# Changing a minibinder against bacterial cytidylate kinase

The target, bacterial cytidylate kinase: MSGATGGAAAAVAERLRHVYWLGGGSGGAKSTVARHLAARYGLRYYGTDDVMSDHAARSTAADSPRLAEFVAMDMDQRWLHRSPEVMLETFHWFQGEGFDHIVDDLLALPAAPGIVVEGFRLLPRLVAPLLADRSKAVWLLPTPAFRERALDHRGGTWTIAGRTSDPRRALDNLLTRDRMFTDRLAAELRELDLPGITVDGSVTEQDLTDRVAAAFRL

The starting design, an 87-residue minibinder: MSKEDQKELKKLNKEMNKDLKTIEKEIKKISKIKDKDKRHDEHMELFKKYFLKFFPPAAKFGPLYPGPQELVDLFKKHNVDVAEVFQ

Computed backbone of the complex, before any changes:
Amino acid sequence: MSGATGGAAAAVAERLRHVYWLGGGSGGAKSTVARHLAARYGLRYYGTDDVMSDHAARSTAADSPRLAEFVAMDMDQRWLHRSPEVMLETFHWFQGEGFDHIVDDLLALPAAPGIVVEGFRLLPRLVAPLLADRSKAVWLLPTPAFRERALDHRGGTWTIAGRTSDPRRALDNLLTRDRMFTDRLAAELRELDLPGITVDGSVTEQDLTDRVAAAFRL
Amino acid sequence: MSKEDQKELKKLNKEMNKDLKTIEKEIKKISKIKDKDKRHDEHMELFKKYFLKFFPPAAKFGPLYPGPQELVDLFKKHNVDVAEVFQ
């Protein structure tokens, strides 16, 4: 979608009317909610985390320079020797590298059944021009406390931190970076008038799924 | 595509195929390491080395040079998850 005119974006948005976009910060229950929605409403599930390696392989240094820089760094360079601010600004997925591959994948899938796509790569400024119906997008915004509790699984931040020479400092950096990313998402959502839901653990995963379903008008 | 580009591409694909054979042998050797953390680290370093080698030619030749995809597929074939390299 890089460089697309308004007419081209509108055409893509129409082709993707069957897509429900569930973005948000890491650890905000996106995968759980998306899978529940897929099962409940007969939707195809598309998890953006599941395709990162395939998308990296389809990328080039021209469209994805931050990806190449990140791959070249060792774990201490990634998580200890740079500030959380630099980590945020140079992380390829947070900068939207590879988002076009998500769009291409969705366009290649059948238009029926509907698709729920989820992940932190679904940046509000990139998704917004693709929404023929603005009720098709919702972002989950975990609080810092909720994010920290959610980190115990699936290549979690603690596992990543443990691969550095100073796991405590790396963990603090990662949590700080992720909080800053979630704050950026929230600011973009307000600017674009798109819906966000704070996730703080005060409701069950079932209740959260119901809220997202209502927002999607499912 | 120019005659020079066709010759360069043929050379690159020949080298890639030789590298993929070497990489597969190394994946299998590393898979025998008992220490899970060392095994993981060596798998990731092997992947990073060849990803960084294969990535630049793909910019010029696109789908005609499948190095990065072949590398990802090879690690998947051997049940080695390389997602950490990218996140």
């Amino acid at each position: 979608m890089s460089g697309a005119t308004g007419g081209a974006a509108a055409a893509v948005a129409e082709r993707l009317r069957h897509v429900y976009w569930l973005g948000g910060g890491s650890g905000g229950a996106k995968s759980t909610v998306a899978r529940h929605l897929a099962a409940r409403y007969g939707l195809r599930y598309y998890g953006t985390d599941d395709v990162m390696s395939d998308h990296a392989a389809r990328s080039t240094a021209a469209d994805s320079p931050r990806l190449a820089e990140f791959v070249a760094m060792d774990m201490d360079q990634r998580w200890l020797h740079r500030s959380p601010e630099v980590m945020l600004e140079t992380f390829h997925w947070f900068q939207g590298e590879g988002f076009d591959h998500i769009v291409d994948d969705l366009l290649a899938l059948p238009a029926a059944p509907g698709i729920v796509v989820e992940g932190f790569r679904l940046l509000p400024r990139l998704v917004a021009p693709l929404l023929a119906d603005r009720s098709k997008a919702v972002w989950l915004l975990p609080t810092p406390a909720f994010r920290e509790r959610a980190l115990d699984h699936r290549g979690g931040t603690w596992t990543i931190a443990g691969r550095t020479s100073d796991p405590r400092r790396a963990l603090d950096n990662l949590l700080t970076r992720d909080r800053m990313f979630t704050d950026r998402l929230a600011a973009e959502l307000r600017e674009l008038d798109l819906p966000g839901i704070t996730v703080d653990g005060s409701v069950t995963e079932q209740d959260l799924t119901d809220r997202v379903a209502a927002a999607f008008r499912l | 595509m120019s005659k020079e580009d066709q010759k360069e591409l043929k050379k690159l694909n020949k080298e890639m195929n030789k590298d993929l054979k070497t990489i597969e042998k190394e994946i299998k050797k590393i898979s025998k390491i008992k220490d899970k953390d060392k095994r993981h680290d060596e798998h990731m370093e092997l992947f990073k080395k060849y990803f960084l080698k294969f990535f630049p030619p793909a910019a010029k030749f696109g789908p005609l040079y499948p190095g990065p995809q072949e590398l990802v597929d090879l690690f998947k074939k051997h049940n080695v998850d390389v997602a950490e390299v990218f996140q």

The site was largely helical. Binder helix 2 lay along the target's A56 to A72, helix 3 met target S53, D54 and A57, and the binder's C-terminal loop formed backbone hydrogen bonds with target R78, H92 and W93.

All structures and outcomes here were computed, and none was tested experimentally. Each step altered the reference, the best design so far, and was compared with it.

## Helices 2 and 3 and the C-terminal loop

Step 1 tried K48I in helix 2, predicted to be a neutral change. The lysine had rested on target V71 and hydrogen-bonded to the backbone of M73, but also sat near the positive R78. Isoleucine only grazed V71. Relief from repulsion may have offset the lost contacts.

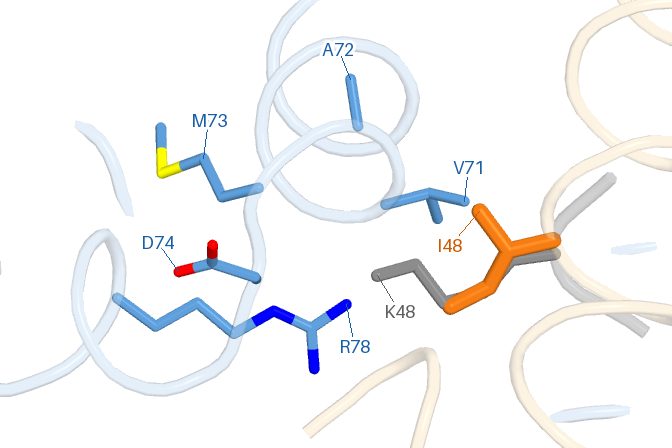
K48I near target V71, M73 and R78, with the old side chain gray, the new one orange and target residues blue. These views use one predicted model apiece and draw its polar contacts as dashes; the text follows the consensus of the predictions, so the two can differ.

In step 2, the V72Y variant was predicted to bind about as well as the reference. The larger helix 3 side chain added target D54 to valine's partners, S53 and A57. However, binder F51 and Q69 lost contacts, perhaps cancelling any benefit.

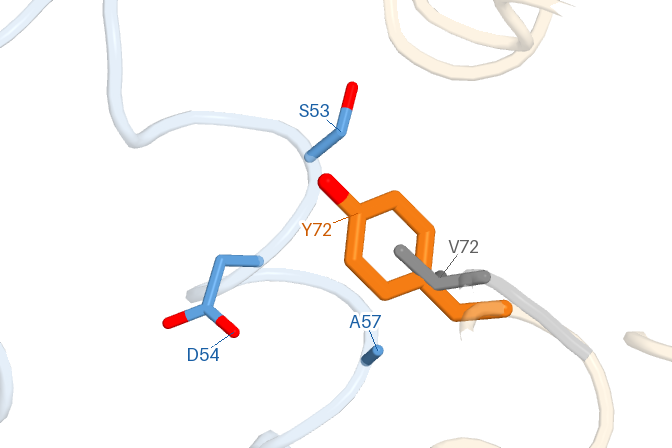
V72Y beside target S53, D54 and A57.

Step 3 combined Q69M in helix 3 with F86Y in the C-terminal loop, and the predicted consequence was greatly weakened binding. Methionine still touched target A57, and tyrosine kept phenylalanine's contacts with target S53, A56, L67 and V71. Binder F51 lost target A56, which hardly explained so large a drop. A hydroxyl might suit that mostly nonpolar pocket poorly, but neither change was isolated.

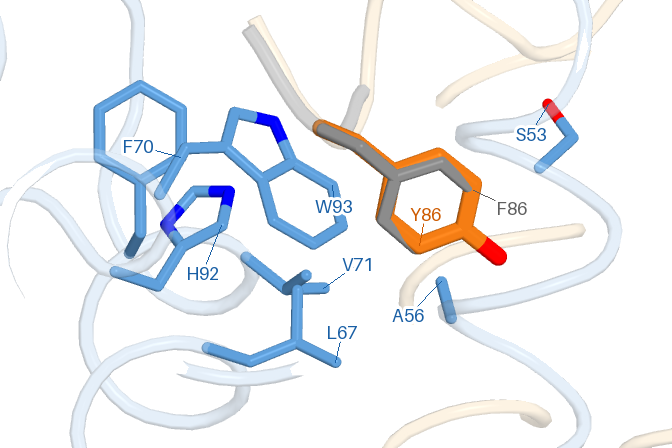
F86Y among target S53, A56, L67 and V71.

## The face of helix 2

Step 4, F55V with A59G, rendered the binder less potent in the model. Binder F55 had spread across target S59, T60, A61, L67 and A68, whereas valine only brushed S59 and A61. Glycine loosened the contact with target T60 and also tends to destabilize helices. Either change could have contributed.

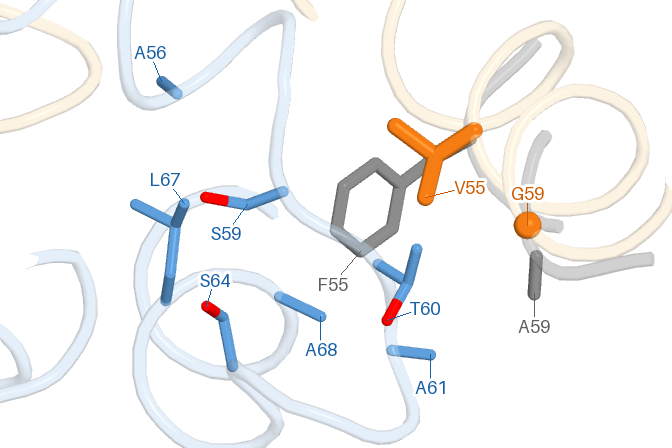
F55V and A59G facing target S59, T60, A61, L67 and A68.

The predicted outcome of step 5, F51R, was a large loss. Phenylalanine had lain against target A56 and V71, and with arginine the model could not settle on a reliable pose. A charged group was presumably ill suited to this hydrophobic patch.

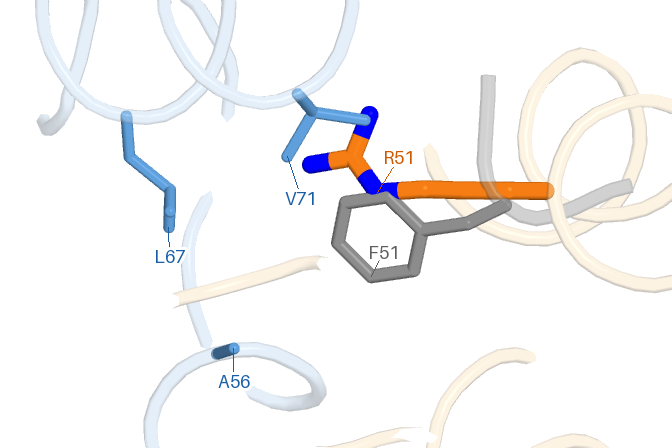
F51R near target A56, L67 and V71.

Step 6 introduced L52F, predicted to give a worse binder. Like leucine, phenylalanine touched target V71 and A72, but binder K48 lost its contact with V71. The rigid ring may have disturbed its neighbor without finding new surface.

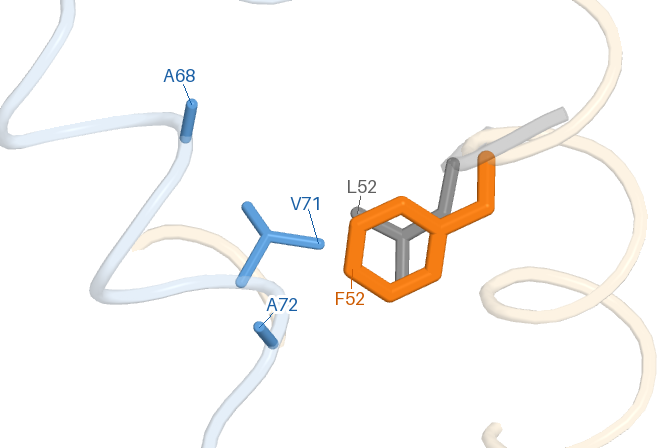
L52F opposite target A68, V71 and A72.

In step 7, the L52H variant was predicted to bind less avidly than the reference. Histidine also kept target V71 and A72, while binder K48 lost its hydrogen bond to target M73. Both a nonpolar and a polar ring had now fared worse, suggesting that leucine's shape mattered.

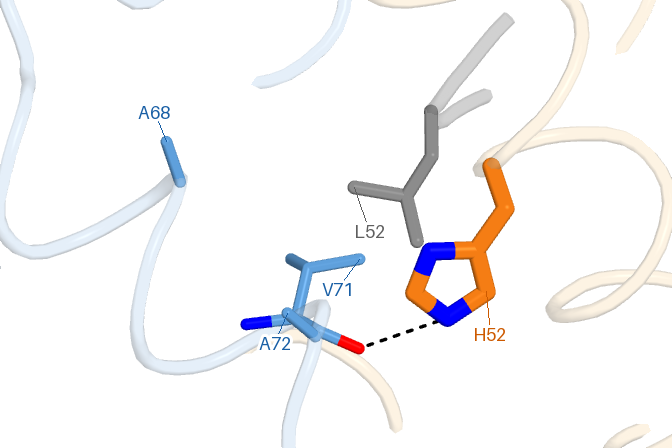
L52H opposite target A68, V71 and A72.

Step 8 paired F55L with V85L in the C-terminal loop, and modelled binding weakened. Leucine at binder position 55 only skimmed target S59 and A68, giving up the ring's broad coverage. At position 85, the backbone bond to target R78 survived but the contact with V71 did not. Both changes removed packing, so the cost could not be assigned to one.

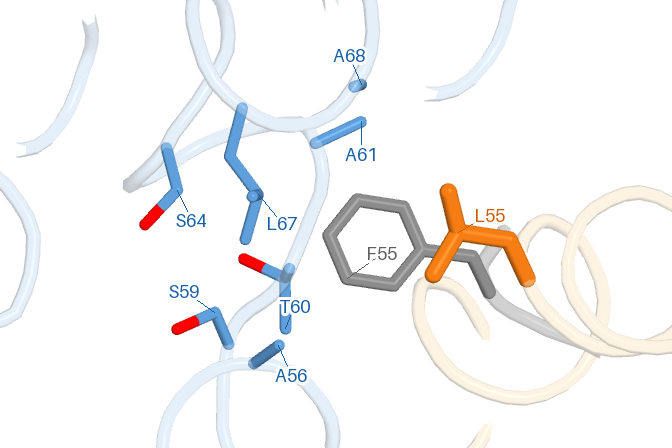
F55L facing target S59, T60, A61, L67 and A68.

## The rim and the C-terminal loop

Step 9, A58L in helix 2 with A83Y in the loop, left the binder's predicted potency about the same. Like alanine, binder L58 made only glancing contact around target T60. Binder A83 had scarcely reached target S53, whereas tyrosine leaned on D49 and M52 and hydrogen-bonded to D49. Binder Q69 also gained a hydrogen bond to target D54. Such exposed bonds compete with water, which may explain why they brought no clear benefit.

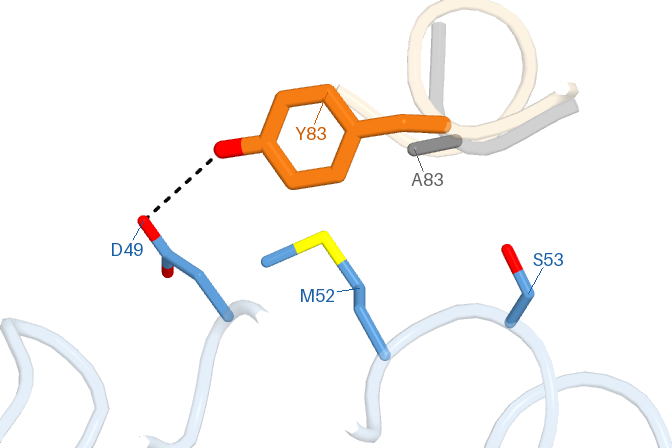
A83Y beside target D49, M52 and S53.

For step 10, L52F with A58L, the computed result was a loss. Binder F52 kept target V71 and A72, and L58 again hardly engaged. Although Q69 gained its bond to target D54, binder K48, F51 and F55 lost target V71, A56 and A68, respectively. L52F had been unfavorable alone, making it the likelier cause.

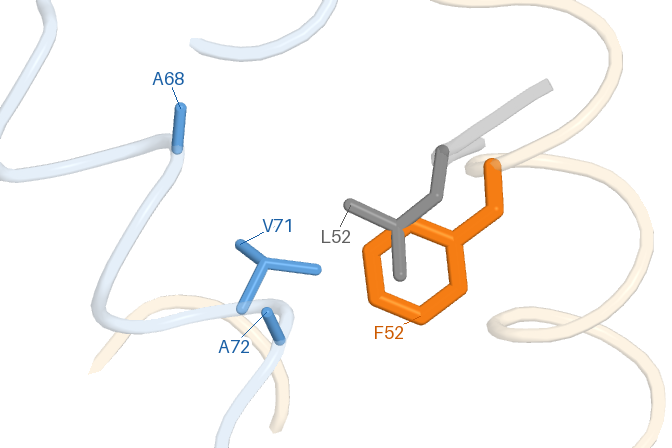
L52F opposite target A68, V71 and A72.

Step 11 made F86L, expected to yield a worse binder. Leucine preserved the backbone bonds to target H92 and W93 and the contacts with S53 and A56, but no longer reached L67 or V71. It apparently underfilled the pocket, and new contacts between binder K48 and target A72 did not compensate.

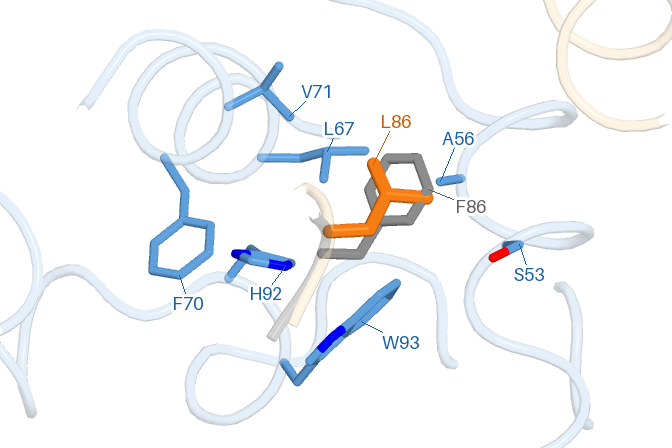
F86L among target S53, A56, L67, V71, H92 and W93.

In step 12, the variant with P68L and A83K was expected to bind more avidly, and it became the reference. In helix 3, leucine touched target A57 as proline had. Lysine reached target M52, which alanine had not, and binder F86 gained packing against target W93. Leucine offers more nonpolar surface, and lysine's long aliphatic stem can lie against methionine, but their contributions were not separated.

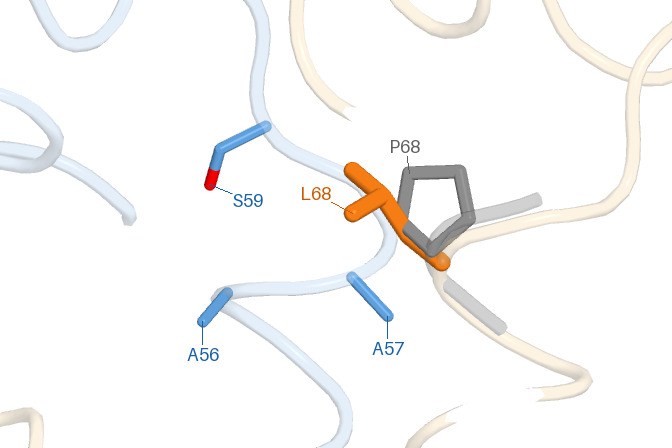
P68L near target A56, A57 and S59.

Step 13 tested F86T, with sharply weakened binding as the predicted consequence. Threonine retained target A56, L67 and the backbone bond to H92, but lost S53, V71 and both interactions with W93. Binder Q87 found target F70 and W79, evidently too little to replace a well-seated ring.

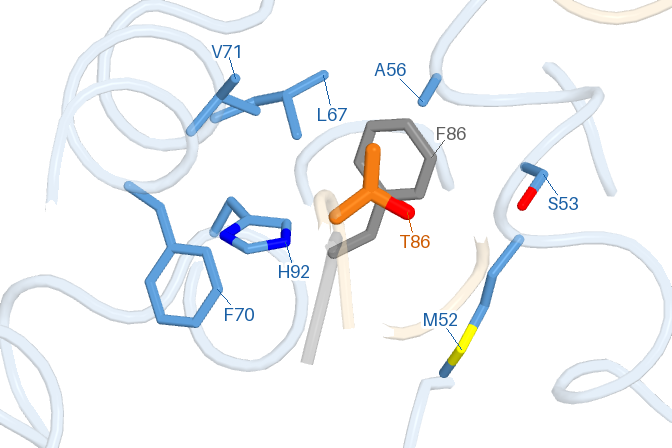
F86T among target S53, A56, L67, V71 and H92.

## The binder's periphery

Step 14, Y65Q with G67F, rendered the binder neither more nor less potent in the model. Neither original residue, in the loop before helix 3 or at its start, had touched the target consistently. Binder Q65 brushed target A57, S59 and T60, while F67 stayed clear. Binder A59 and F86 lost packing on target T60 and W93, respectively, at no evident cost.

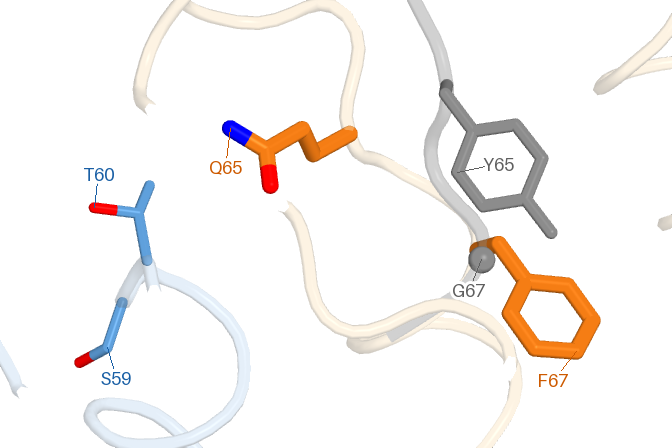
Y65Q and G67F, with target S59 and T60.

The predicted outcome of step 15, I23V, was a wash. Neither side chain at this helix 1 position made lasting contact with the target, and the binder's fold seemed to tolerate one less carbon.

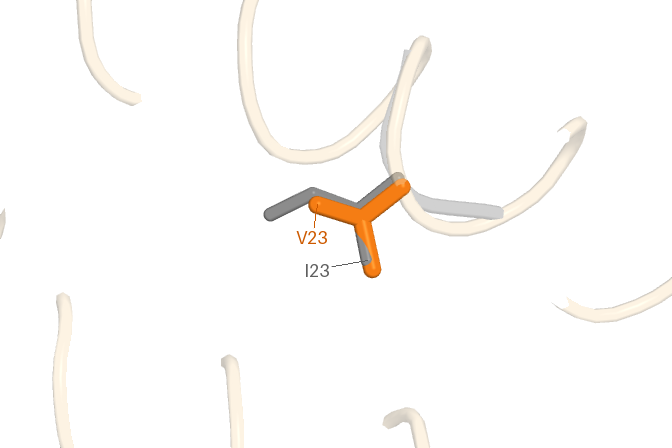
I23V, with no target residue close enough to draw.

Step 16 combined P56G in helix 2 with Y65Q, giving what was predicted to be a worse binder. Neither position held the target before or after. Binder A59 lost target T60, as it had harmlessly in step 14, so contacts did not explain the result. Exchanging rigid proline for flexible glycine may have loosened helix 2, though this was not tested alone.

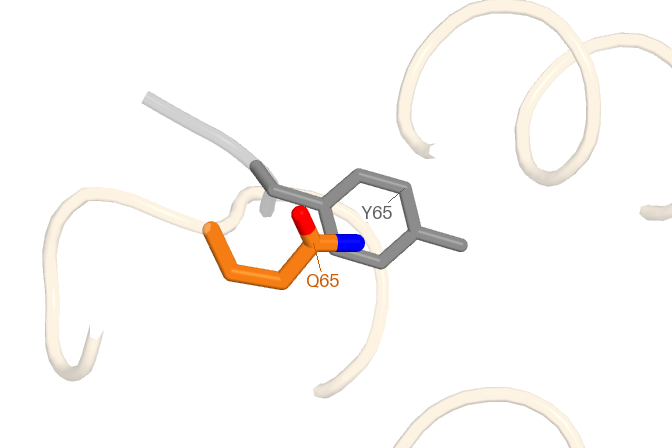
Y65Q, with no target residue close enough to draw.

In step 17, the A59S variant was predicted to bind more avidly, and it became the reference. This helix 2 serine kept alanine's contact with target T60 and added a hydrogen bond to the backbone of target A61. A small hydroxyl apparently suited the exposed backbone of that target loop.

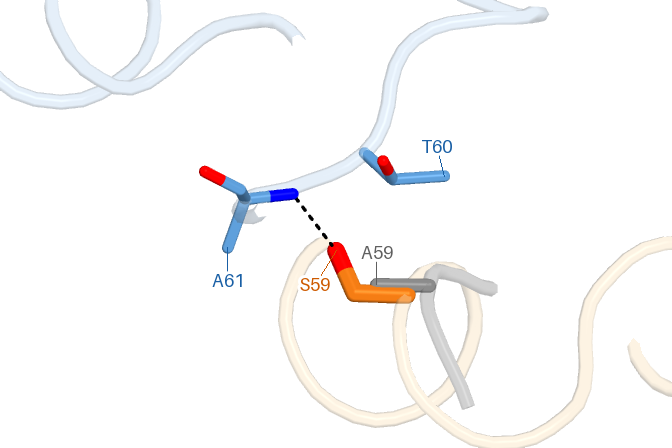
A59S beside target T60 and A61.

## The whole interface

The best design overall carried P68L, A83K and A59S. It was predicted to bind far better than the starting design, with a confidently modelled interface.

Its sequence: MSKEDQKELKKLNKEMNKDLKTIEKEIKKISKIKDKDKRHDEHMELFKKYFLKFFPPASKFGPLYPGLQELVDLFKKHNVDVKEVFQ

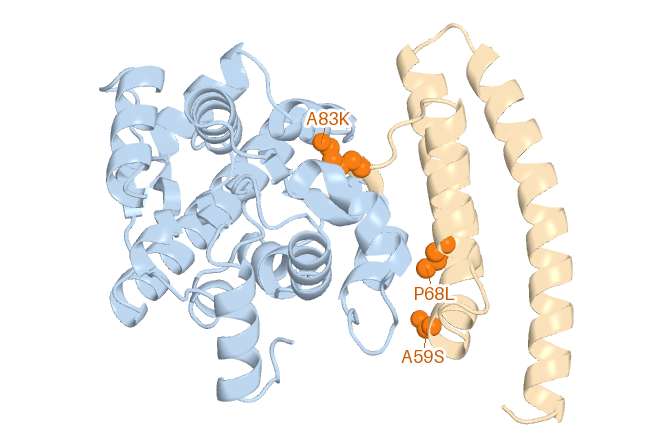
The final complex, with the target pale blue, the binder pale orange and the changed side chains as orange spheres.

## What the target wants from a binder

The predictions favored a hydrophobic core around target A56, L67 and V71. Binder F86 filled the pocket there, while the backbone of its loop bonded to target R78, H92 and W93. On helix 2, the model preferred phenylalanine at 51, leucine at 52 and probably phenylalanine at 55, although that position was only changed alongside others.

At the rim, the predictions favored serine at binder position 59 for the target's A61 backbone, and L68 together with K83 against target A57 and M52. Salt bridges from binder K76 to target D54 and binder E84 to target R163 persisted but were never probed.

The predictions argued against a charge at binder position 51, rings at 52, smaller side chains at 86 and, less certainly, tyrosine at 86 or glycine in helix 2. Extra contacts alone did not ensure better predicted binding: the successful steps added to the rim while leaving the core residues in place.